Target, a bacterial acyl carrier protein: MASTESKVRDLVNQHLSLDREPDFDVGLGESDVSSVDAVAFVKKVGEAFGVEIPAEQVAQFQNLRDLVNYLDSQAA

Starting nanobody: QVQLQESGGGLVQAGGSLRLSCTYSGQTSSIFEIGWFRQAPGKERETVATILRTFGVIQYADAVKGRFTISRDNAKDTVYLEMNSLKPEDTAVYYCASVSVEEFFDGDYNWGQGTQVTVSS

This is the structural model for those sequences.
């Protein structure tokens, strides 16, 4: 069974054009990802997990680890 | 309401460097995206560099990649633009701007007054 992180990593590969594997514990920093694409990505992740992620929550994710932890908290 | 104040502009030779500063105040916890924009005479305002709160995404315009660095110091409520290897084409009024998550999709940014950067050949 794929972990939450593994599923999110697959979605990163599908929807974001990163030139290297991201470290989930730090911010993305400089990338070819636009602000709109980053926000749209979080919405796509929510859809994949069946979770509505409010805009104010999207604004609070400092890194992909925060997103993974949020998704895990919604499953519990 | 976020208030923005730019400084650090001026006249510089091609190949030179400048550091712009933007101090922000007011409801700064609402800042979702903050960055630098520029407008050259007779041209439309364009994005130079931005920092998005979500994932700490930093984006640069293609024309400035490798030469400009944006950074943010929340302890000083300041965002910086370090400009190196300046070219005459970089001549413009540089604006600091921010937007809340609620206004982001409407594009309703809060703008500073701008600071002139002039790069002579």
């Amino acid at each position: 069974m794929a972990s939450t992180e593994s599923k999110v990593r697959d979605l990163v590969n599908q929807h974001l054009s990163l030139d290297r594997e991201p470290d989930f514990d730090v911010g993305l920093g400089e990338s070819d990802v636009s602000s709109v694409d980053a926000v749209a990505f979080v919405k796509k992740v929510g859809e994949a997990f069946g979770v509505e992620i409010p805009a104010e929550q999207v604004a609070q994710f400092q890194n992909l680890r925060d997103l993974v932890n949020y998704l895990d908290s919604q499953a519990a | 309401q976020v208030q923005l104040q730019e400084s650090g502009g001026g006249l510089v030779q091609a190949g030179g460097s400048l550091r712009l500063s933007c101090t922000y105040s007011g409801q700064t916890s609402s800042i979702f995206e903050i960055g630098w924009f520029r407008q050259a005479p007779g041209k439309e305002r364009e994005t130079v560099a931005t920092i998005l709160r979500t994932f700490g995404v930093i984006q640069y315009a293609d024309a400035v990649k490798g030469r400009f660095t944006i950074s943010r110091d929340n302890a000083k409520d300041t965002v910086y633009l370090e400009m190196n290897s300046l070219k005459p084409e970089d001549t413009a009024v540089y604006y600091c701007a921010s937007v809340s998550v609620e206004e982001f999709f409407d594009g309703d940014y809060n703008w500073g007054q701008g600071t002139q950067v002039t790069v002579s050949s």

The site spanned a target loop around Leu28 to Ser34, the helix carrying Ser35 to Val42, and the region from Ala55 to Leu67. The nanobody's CDR2 ran along that loop and reached between the helices, while CDR1 and CDR3 met the helix surfaces. Residues are numbered sequentially along each chain, not by an antibody scheme, and all mutations were in the binder. Every structure and change in binding described here was computed, and none was measured.

## Mutant 1: position 32

Changing phenylalanine 32 to alanine in CDR1 was predicted to leave binding about the same, and the starting design stayed in place. The ring had rested against target Val39 and Ala59, whereas alanine made no lasting contact. Binder Leu52 and Phe104 picked up Val39, which may have covered the loss.

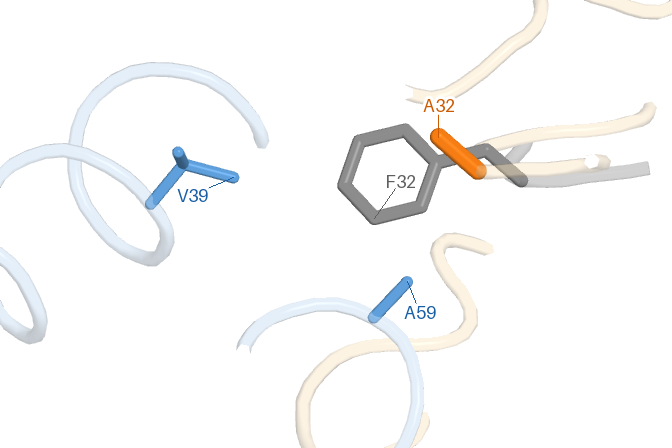
Phenylalanine 32 to alanine near target Val39 and Ala59, with the old side chain gray, the new one orange and target residues blue. Only one of the repeated predictions is pictured each time, with dashes for its possible hydrogen bonds; the description keeps to bonds found in a majority of the models.

## Mutant 2: position 55

Mutating phenylalanine 55 to isoleucine in CDR2 was expected to hurt badly. The ring had sat among target Leu28, Phe41, Val42, Phe61, Asn63, Leu64 and Leu67. Isoleucine kept the backbone hydrogen bonds to Leu28 and Phe61 and reached Ala38, but lost side-chain contact with Phe41, Phe61, Leu64 and Leu67. A shorter, branched group probably left this hydrophobic pocket underfilled.

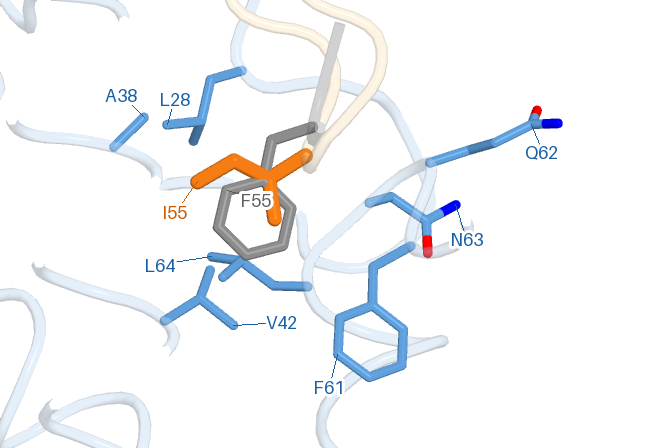
Phenylalanine 55 to isoleucine among target Leu28, Val42, Phe61 and Leu64.

## Mutant 3: positions 33, 55 and 57

Glutamate 33 to isoleucine, phenylalanine 55 to valine and valine 57 to isoleucine were together predicted to diminish binding sharply. The mutant could not be placed reliably, so its contacts were unknown. Isoleucine could not replace the glutamate's hydrogen bond to target Ser35, and valine was probably too small for the pocket, but neither effect was isolated.

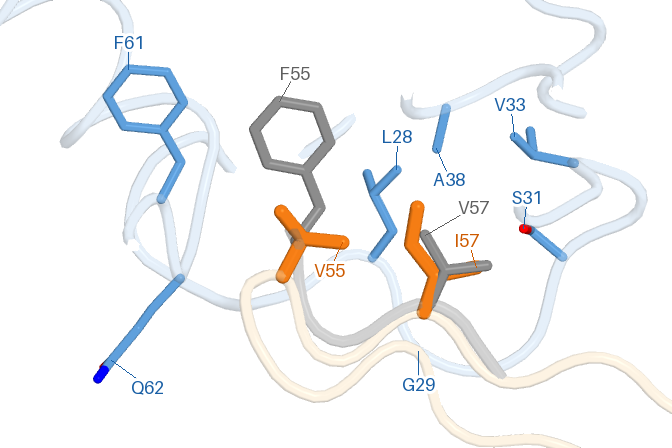
Phenylalanine 55 to valine and valine 57 to isoleucine, laid onto the earlier pose near target Leu28, Val33 and Phe61.

## Mutant 4: position 52

Replacing leucine 52 with phenylalanine in CDR2 was expected to hurt. Leucine had lain against target Ser35, and the ring extended that contact to Ala38 and Val39. The added contacts did not explain the decline, though a rigid ring may have fitted awkwardly against the helix.

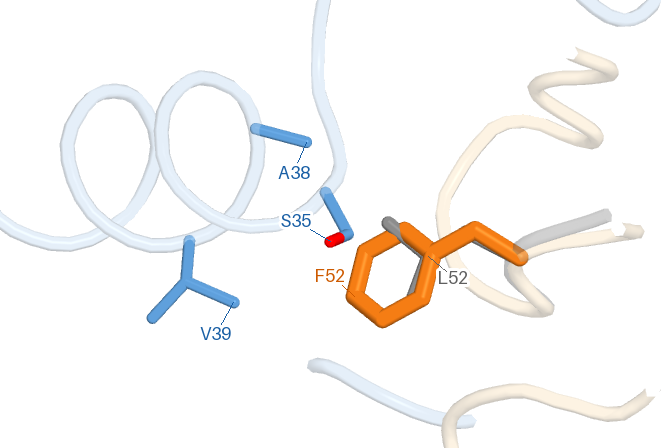
Leucine 52 to phenylalanine beside target Ser35, Ala38 and Val39.

## Mutant 5: position 54

A large drop in binding was predicted for threonine 54 to phenylalanine. This CDR2 residue traded its hydrogen bond with the backbone of target Val58 for contacts with Leu16, Val33, Ala38, Phe41, Val42 and Val58. Meanwhile, binder Phe55 lost target Val42, Phe32 lost Ala59 and Ile58 no longer rested on Gly29. The extra ring seemed to disturb its neighbours' fit while removing a polar anchor.

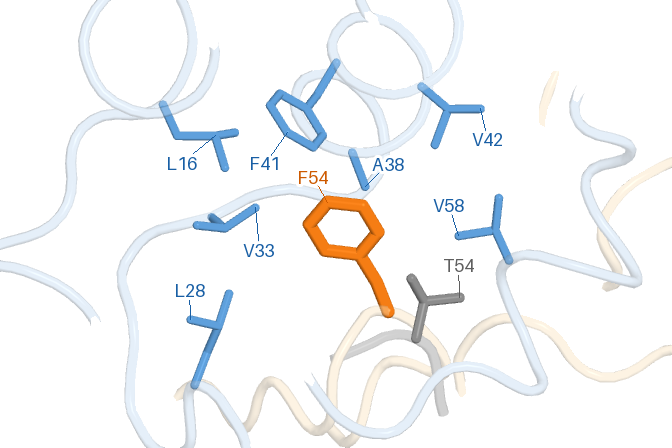
Threonine 54 to phenylalanine among target Leu16, Val33, Phe41, Val42 and Val58.

## Mutant 6: positions 33, 54 and 55

Combining glutamate 33 to aspartate, threonine 54 to aspartate and phenylalanine 55 to serine was expected to hurt severely. No dependable pose emerged. A small polar residue at the pocket, with a charge beside it, probably suited the greasy surroundings poorly, although the individual costs could not be separated.

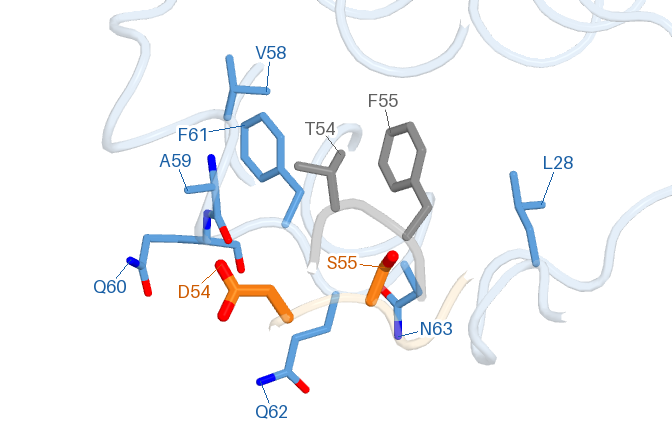
Phenylalanine 55 to serine and threonine 54 to aspartate, laid onto the earlier pose near target Leu28, Val58 and Phe61.

## Mutant 7: position 104

In CDR3, phenylalanine 104 to glycine was predicted to diminish binding. The ring had covered target Ser35 and Val36, and glycine kept no stable contact. Binder Glu33 also lost its hydrogen bond to target Ser35, suggesting that the ring both covered the start of the helix and supported a nearby polar contact.

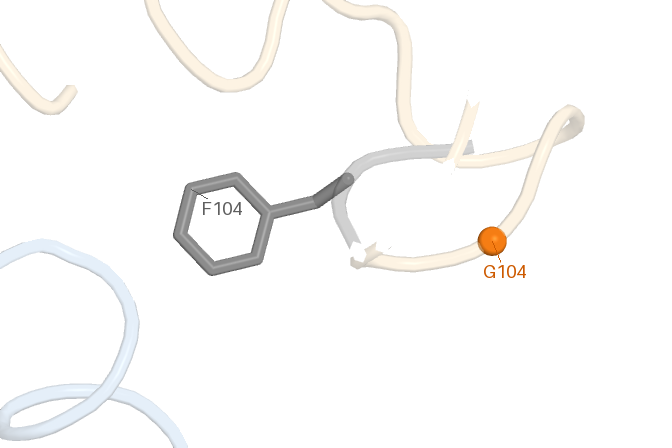
Phenylalanine 104 to glycine, with the old binder laid onto the new pose and no target residue close enough to draw.

## Mutant 8: position 105

Phenylalanine 105 to tyrosine was expected neither to help nor to hurt, and was not kept. Both rings leaned on target Val39, so this part of CDR3 apparently had room for a hydroxyl but gained nothing from it.

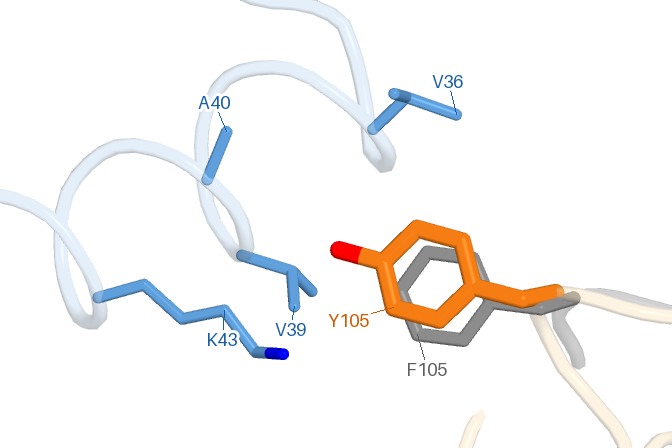
Phenylalanine 105 to tyrosine near target Val36, Val39, Ala40 and Lys43.

## Mutant 9: position 58

Predicted binding was essentially unchanged by isoleucine 58 to valine, which was also set aside. Valine preserved the backbone hydrogen bonds to target Gly29 and Ser31 and the contact with Gly29. A hold made largely through the main chain could plausibly spare a methyl group.

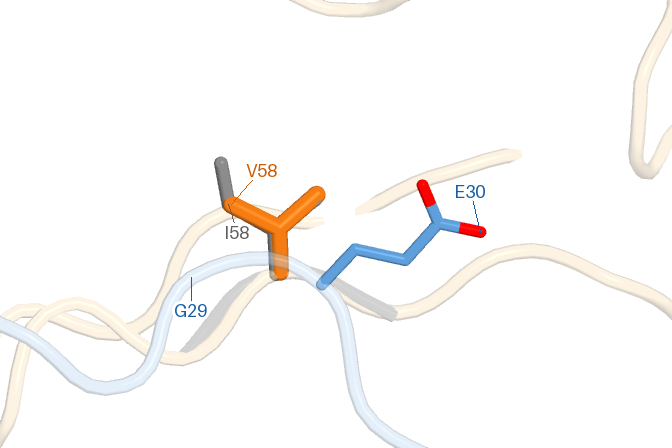
Isoleucine 58 to valine beside target Gly29 and Glu30.

## Mutant 10: positions 55, 101 and 104

Phenylalanine 55 to leucine, valine 101 to proline and phenylalanine 104 to leucine were jointly predicted to diminish binding greatly. Binder Leu55 kept the backbone bonds but lost side-chain contact with target Phe41, Phe61 and Leu67. In CDR3, Pro101 left target Ala55 and only grazed Ala59, while Leu104 left Ser35 and Val36 and just brushed Val39. Contact thinned in both loops, so the cost may have been shared.

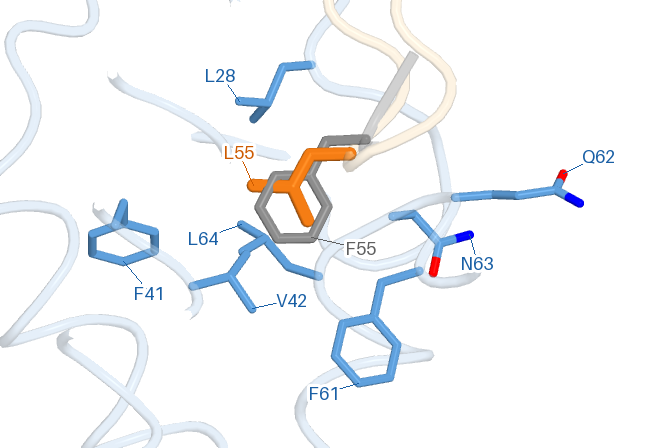
Phenylalanine 55 to leucine among target Leu28, Phe41, Val42, Phe61 and Leu64.

## Mutant 11: positions 50, 52 and 53

The CDR2 mutations threonine 50 to glycine, leucine 52 to phenylalanine and arginine 53 to tyrosine were expected to hurt considerably. Glycine gave up a faint contact with target Ser35, Phe52 added target Ala38, and tyrosine only skimmed Ala59, where arginine had rested firmly. Binder Phe105 also lost target Val39. Phe52 had been unfavorable alone, and the other mutations probably added to that penalty.

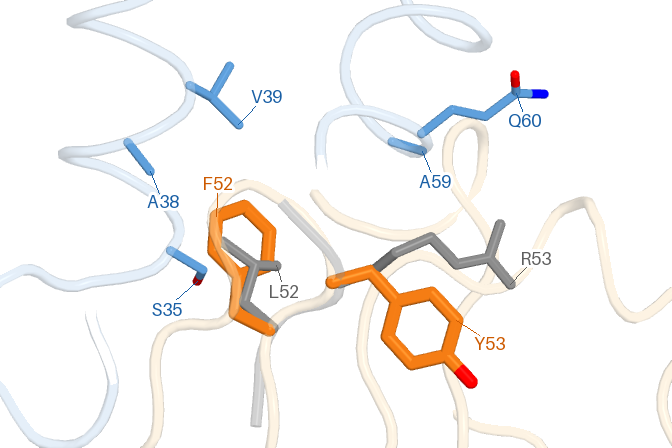
Arginine 53 to tyrosine and leucine 52 to phenylalanine near target Ser35, Ala38, Val39 and Ala59.

## Mutant 12: position 59

Glutamine 59 to aspartate in CDR2 was predicted to boost binding, and this mutant became the best design so far. Both side chains lay against target Ser34, but the binder's framework Tyr60 now formed a hydrogen bond to target Glu30. Aspartate may also have suited the start of the helix at target Ser35, since exposed backbone amides at a helix's beginning often favor a short, negatively charged partner.

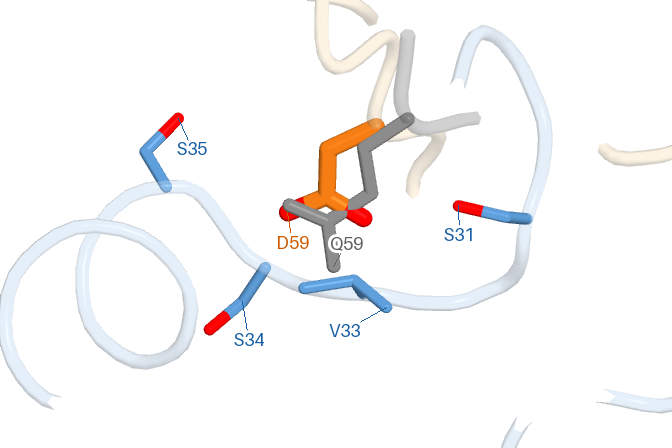
Glutamine 59 to aspartate near target Ser31, Val33, Ser34 and Ser35.

## Mutant 13: positions 59, 100 and 101

Against the new best design so far, aspartate 59 to glutamine, serine 100 to threonine and valine 101 to alanine were expected to hurt a great deal. Glutamine still met target Ser34, but binder Tyr60 lost its bond to target Glu30. Position 100 stayed clear of the target, and Ala101 kept target Ala55 while losing Ala59. Undoing the aspartate likely explained part of the drop, with the CDR3 mutations possibly adding more.

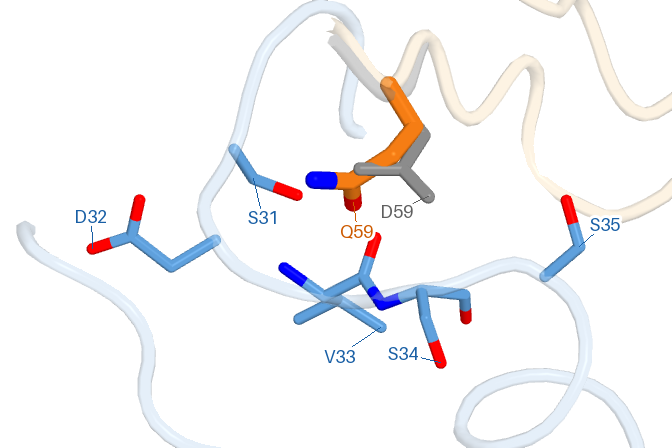
Aspartate 59 to glutamine near target Asp32, Val33, Ser34 and Ser35.

## Mutant 14: positions 32, 56 and 104

Binding was predicted to diminish with phenylalanine 32 to leucine, glycine 56 to lysine and phenylalanine 104 to isoleucine. Lysine kept the backbone bond to target Gly29 and added a hydrogen bond to Gln62. However, binder Leu32 lost target Val39, Ile104 hardly reached Ser35, and Tyr60 lost its bond to Glu30. Reduced cover of the helix may have outweighed the new polar contact.

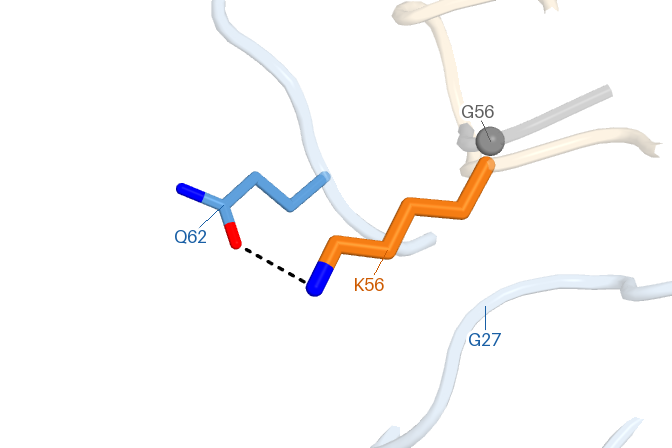
Glycine 56 to lysine near target Gly27 and Gln62.

## Mutant 15: position 55

On its own, phenylalanine 55 to aspartate was expected to hurt drastically. The modelling settled on no trustworthy arrangement of the complex. Burying a carboxylate among target Leu28, Phe61, Leu64 and Leu67 would strip it of water and forfeit the ring's packing, which probably accounted for the result.

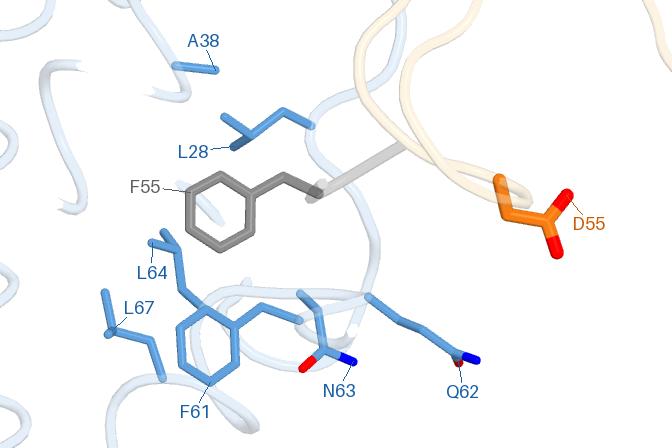
Phenylalanine 55 to aspartate, laid onto the earlier pose among target Leu28, Phe61, Leu64 and Leu67.

## Mutant 16: positions 33, 58 and 105

Glutamate 33 to glutamine, isoleucine 58 to leucine and phenylalanine 105 to histidine were together expected to help, and all were carried into the best design so far. Glutamine kept the hydrogen bond to target Ser35, leucine kept the contacts with Gly29 and Glu30, and histidine only brushed Val39. Binder Asp59 gained a hydrogen bond to the target's Ser35 backbone, although Phe55 lost target Phe41 and Tyr60 lost its bond to Glu30. Removing a negative charge near an acidic target may have contributed, but no mutation could be credited alone.

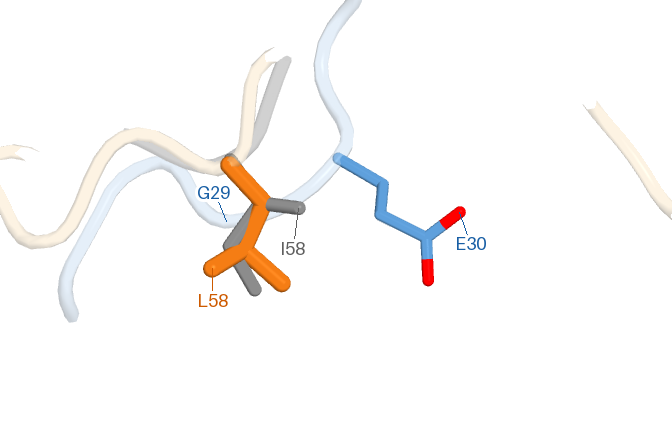
Isoleucine 58 to leucine beside target Gly29 and Glu30.

## Mutant 17: positions 33, 55 and 59

Glutamine 33 to tyrosine, phenylalanine 55 to glutamine and aspartate 59 to tyrosine were predicted to diminish binding steeply. The mutant's position on the target was left uncertain. It put a polar amide in place of the pocket's ring and bulky rings in place of the hydrogen-bond partners of target Ser35, any of which could have been costly.

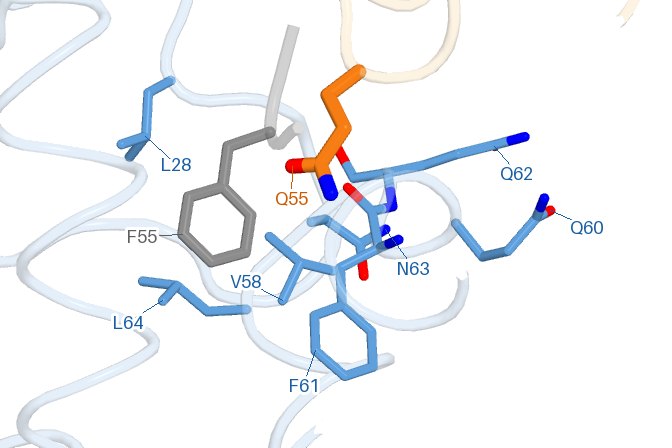
Phenylalanine 55 to glutamine, laid onto the earlier pose near target Leu28, Phe61 and Leu64.

## Mutant 18: positions 53, 54 and 59

Together, arginine 53 to tyrosine, threonine 54 to methionine and aspartate 59 to histidine were expected to hurt heavily. Tyrosine lost arginine's hydrogen bond to the target's Ala59 backbone. Methionine exchanged the bond to target Val58 for contacts with Ala38, Val39 and Val58, and histidine shifted from target Ser34 and Ser35 to Asp32 and Val33. Binder Gln33 and Phe104 also lost target Ser35. The new contacts apparently could not replace the original polar network.

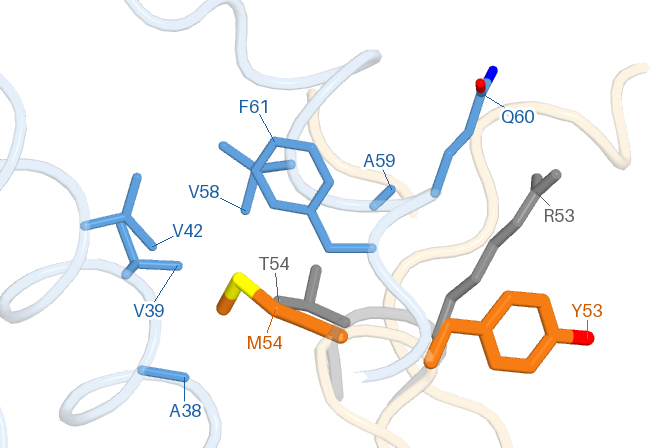
Threonine 54 to methionine and arginine 53 to tyrosine near target Ala38, Val39, Val58 and Ala59.

## The best design and the target's preferences

The best design overall was mutant 16: QVQLQESGGGLVQAGGSLRLSCTYSGQTSSIFQIGWFRQAPGKERETVATILRTFGVLDYADAVKGRFTISRDNAKDTVYLEMNSLKPEDTAVYYCASVSVEEFHDGDYNWGQGTQVTVSS

It carried glutamate 33 to glutamine, isoleucine 58 to leucine, glutamine 59 to aspartate and phenylalanine 105 to histidine. It was predicted to bind far better than the starting nanobody, with a confidently modelled interface.

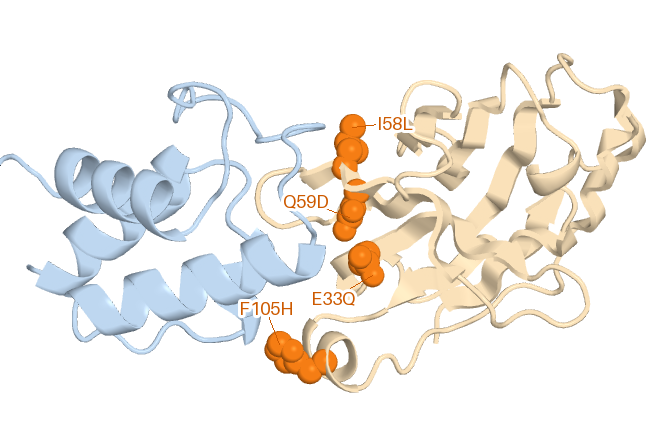
The whole final complex, with the target pale blue, the binder pale orange and side chains that differ from the start as orange spheres.

Above all, the predictions favored phenylalanine at binder position 55, filling the pocket around target Leu28, Val42, Phe61, Leu64 and Leu67. Every replacement tried, whether aliphatic, polar or charged, belonged to a much poorer design. Around that ring, CDR2 held the target's Leu28, Gly29 and Phe61 through backbone hydrogen bonds, while binder Thr54 and Arg53 bonded to the backbone of target Val58 and Ala59. Framework Lys65 added a salt bridge to target Asp32.

Near target Ser34 and Ser35, the predictions favored aspartate at binder position 59, a hydrogen-bonding side chain such as glutamine at 33, and phenylalanine at 104. Binder positions 32, 58 and 105 tolerated some change. The things to avoid were shrinking or charging position 55, stripping the ring from 104, and forcing rings into 52 or 54, where more contact came with weaker predicted binding.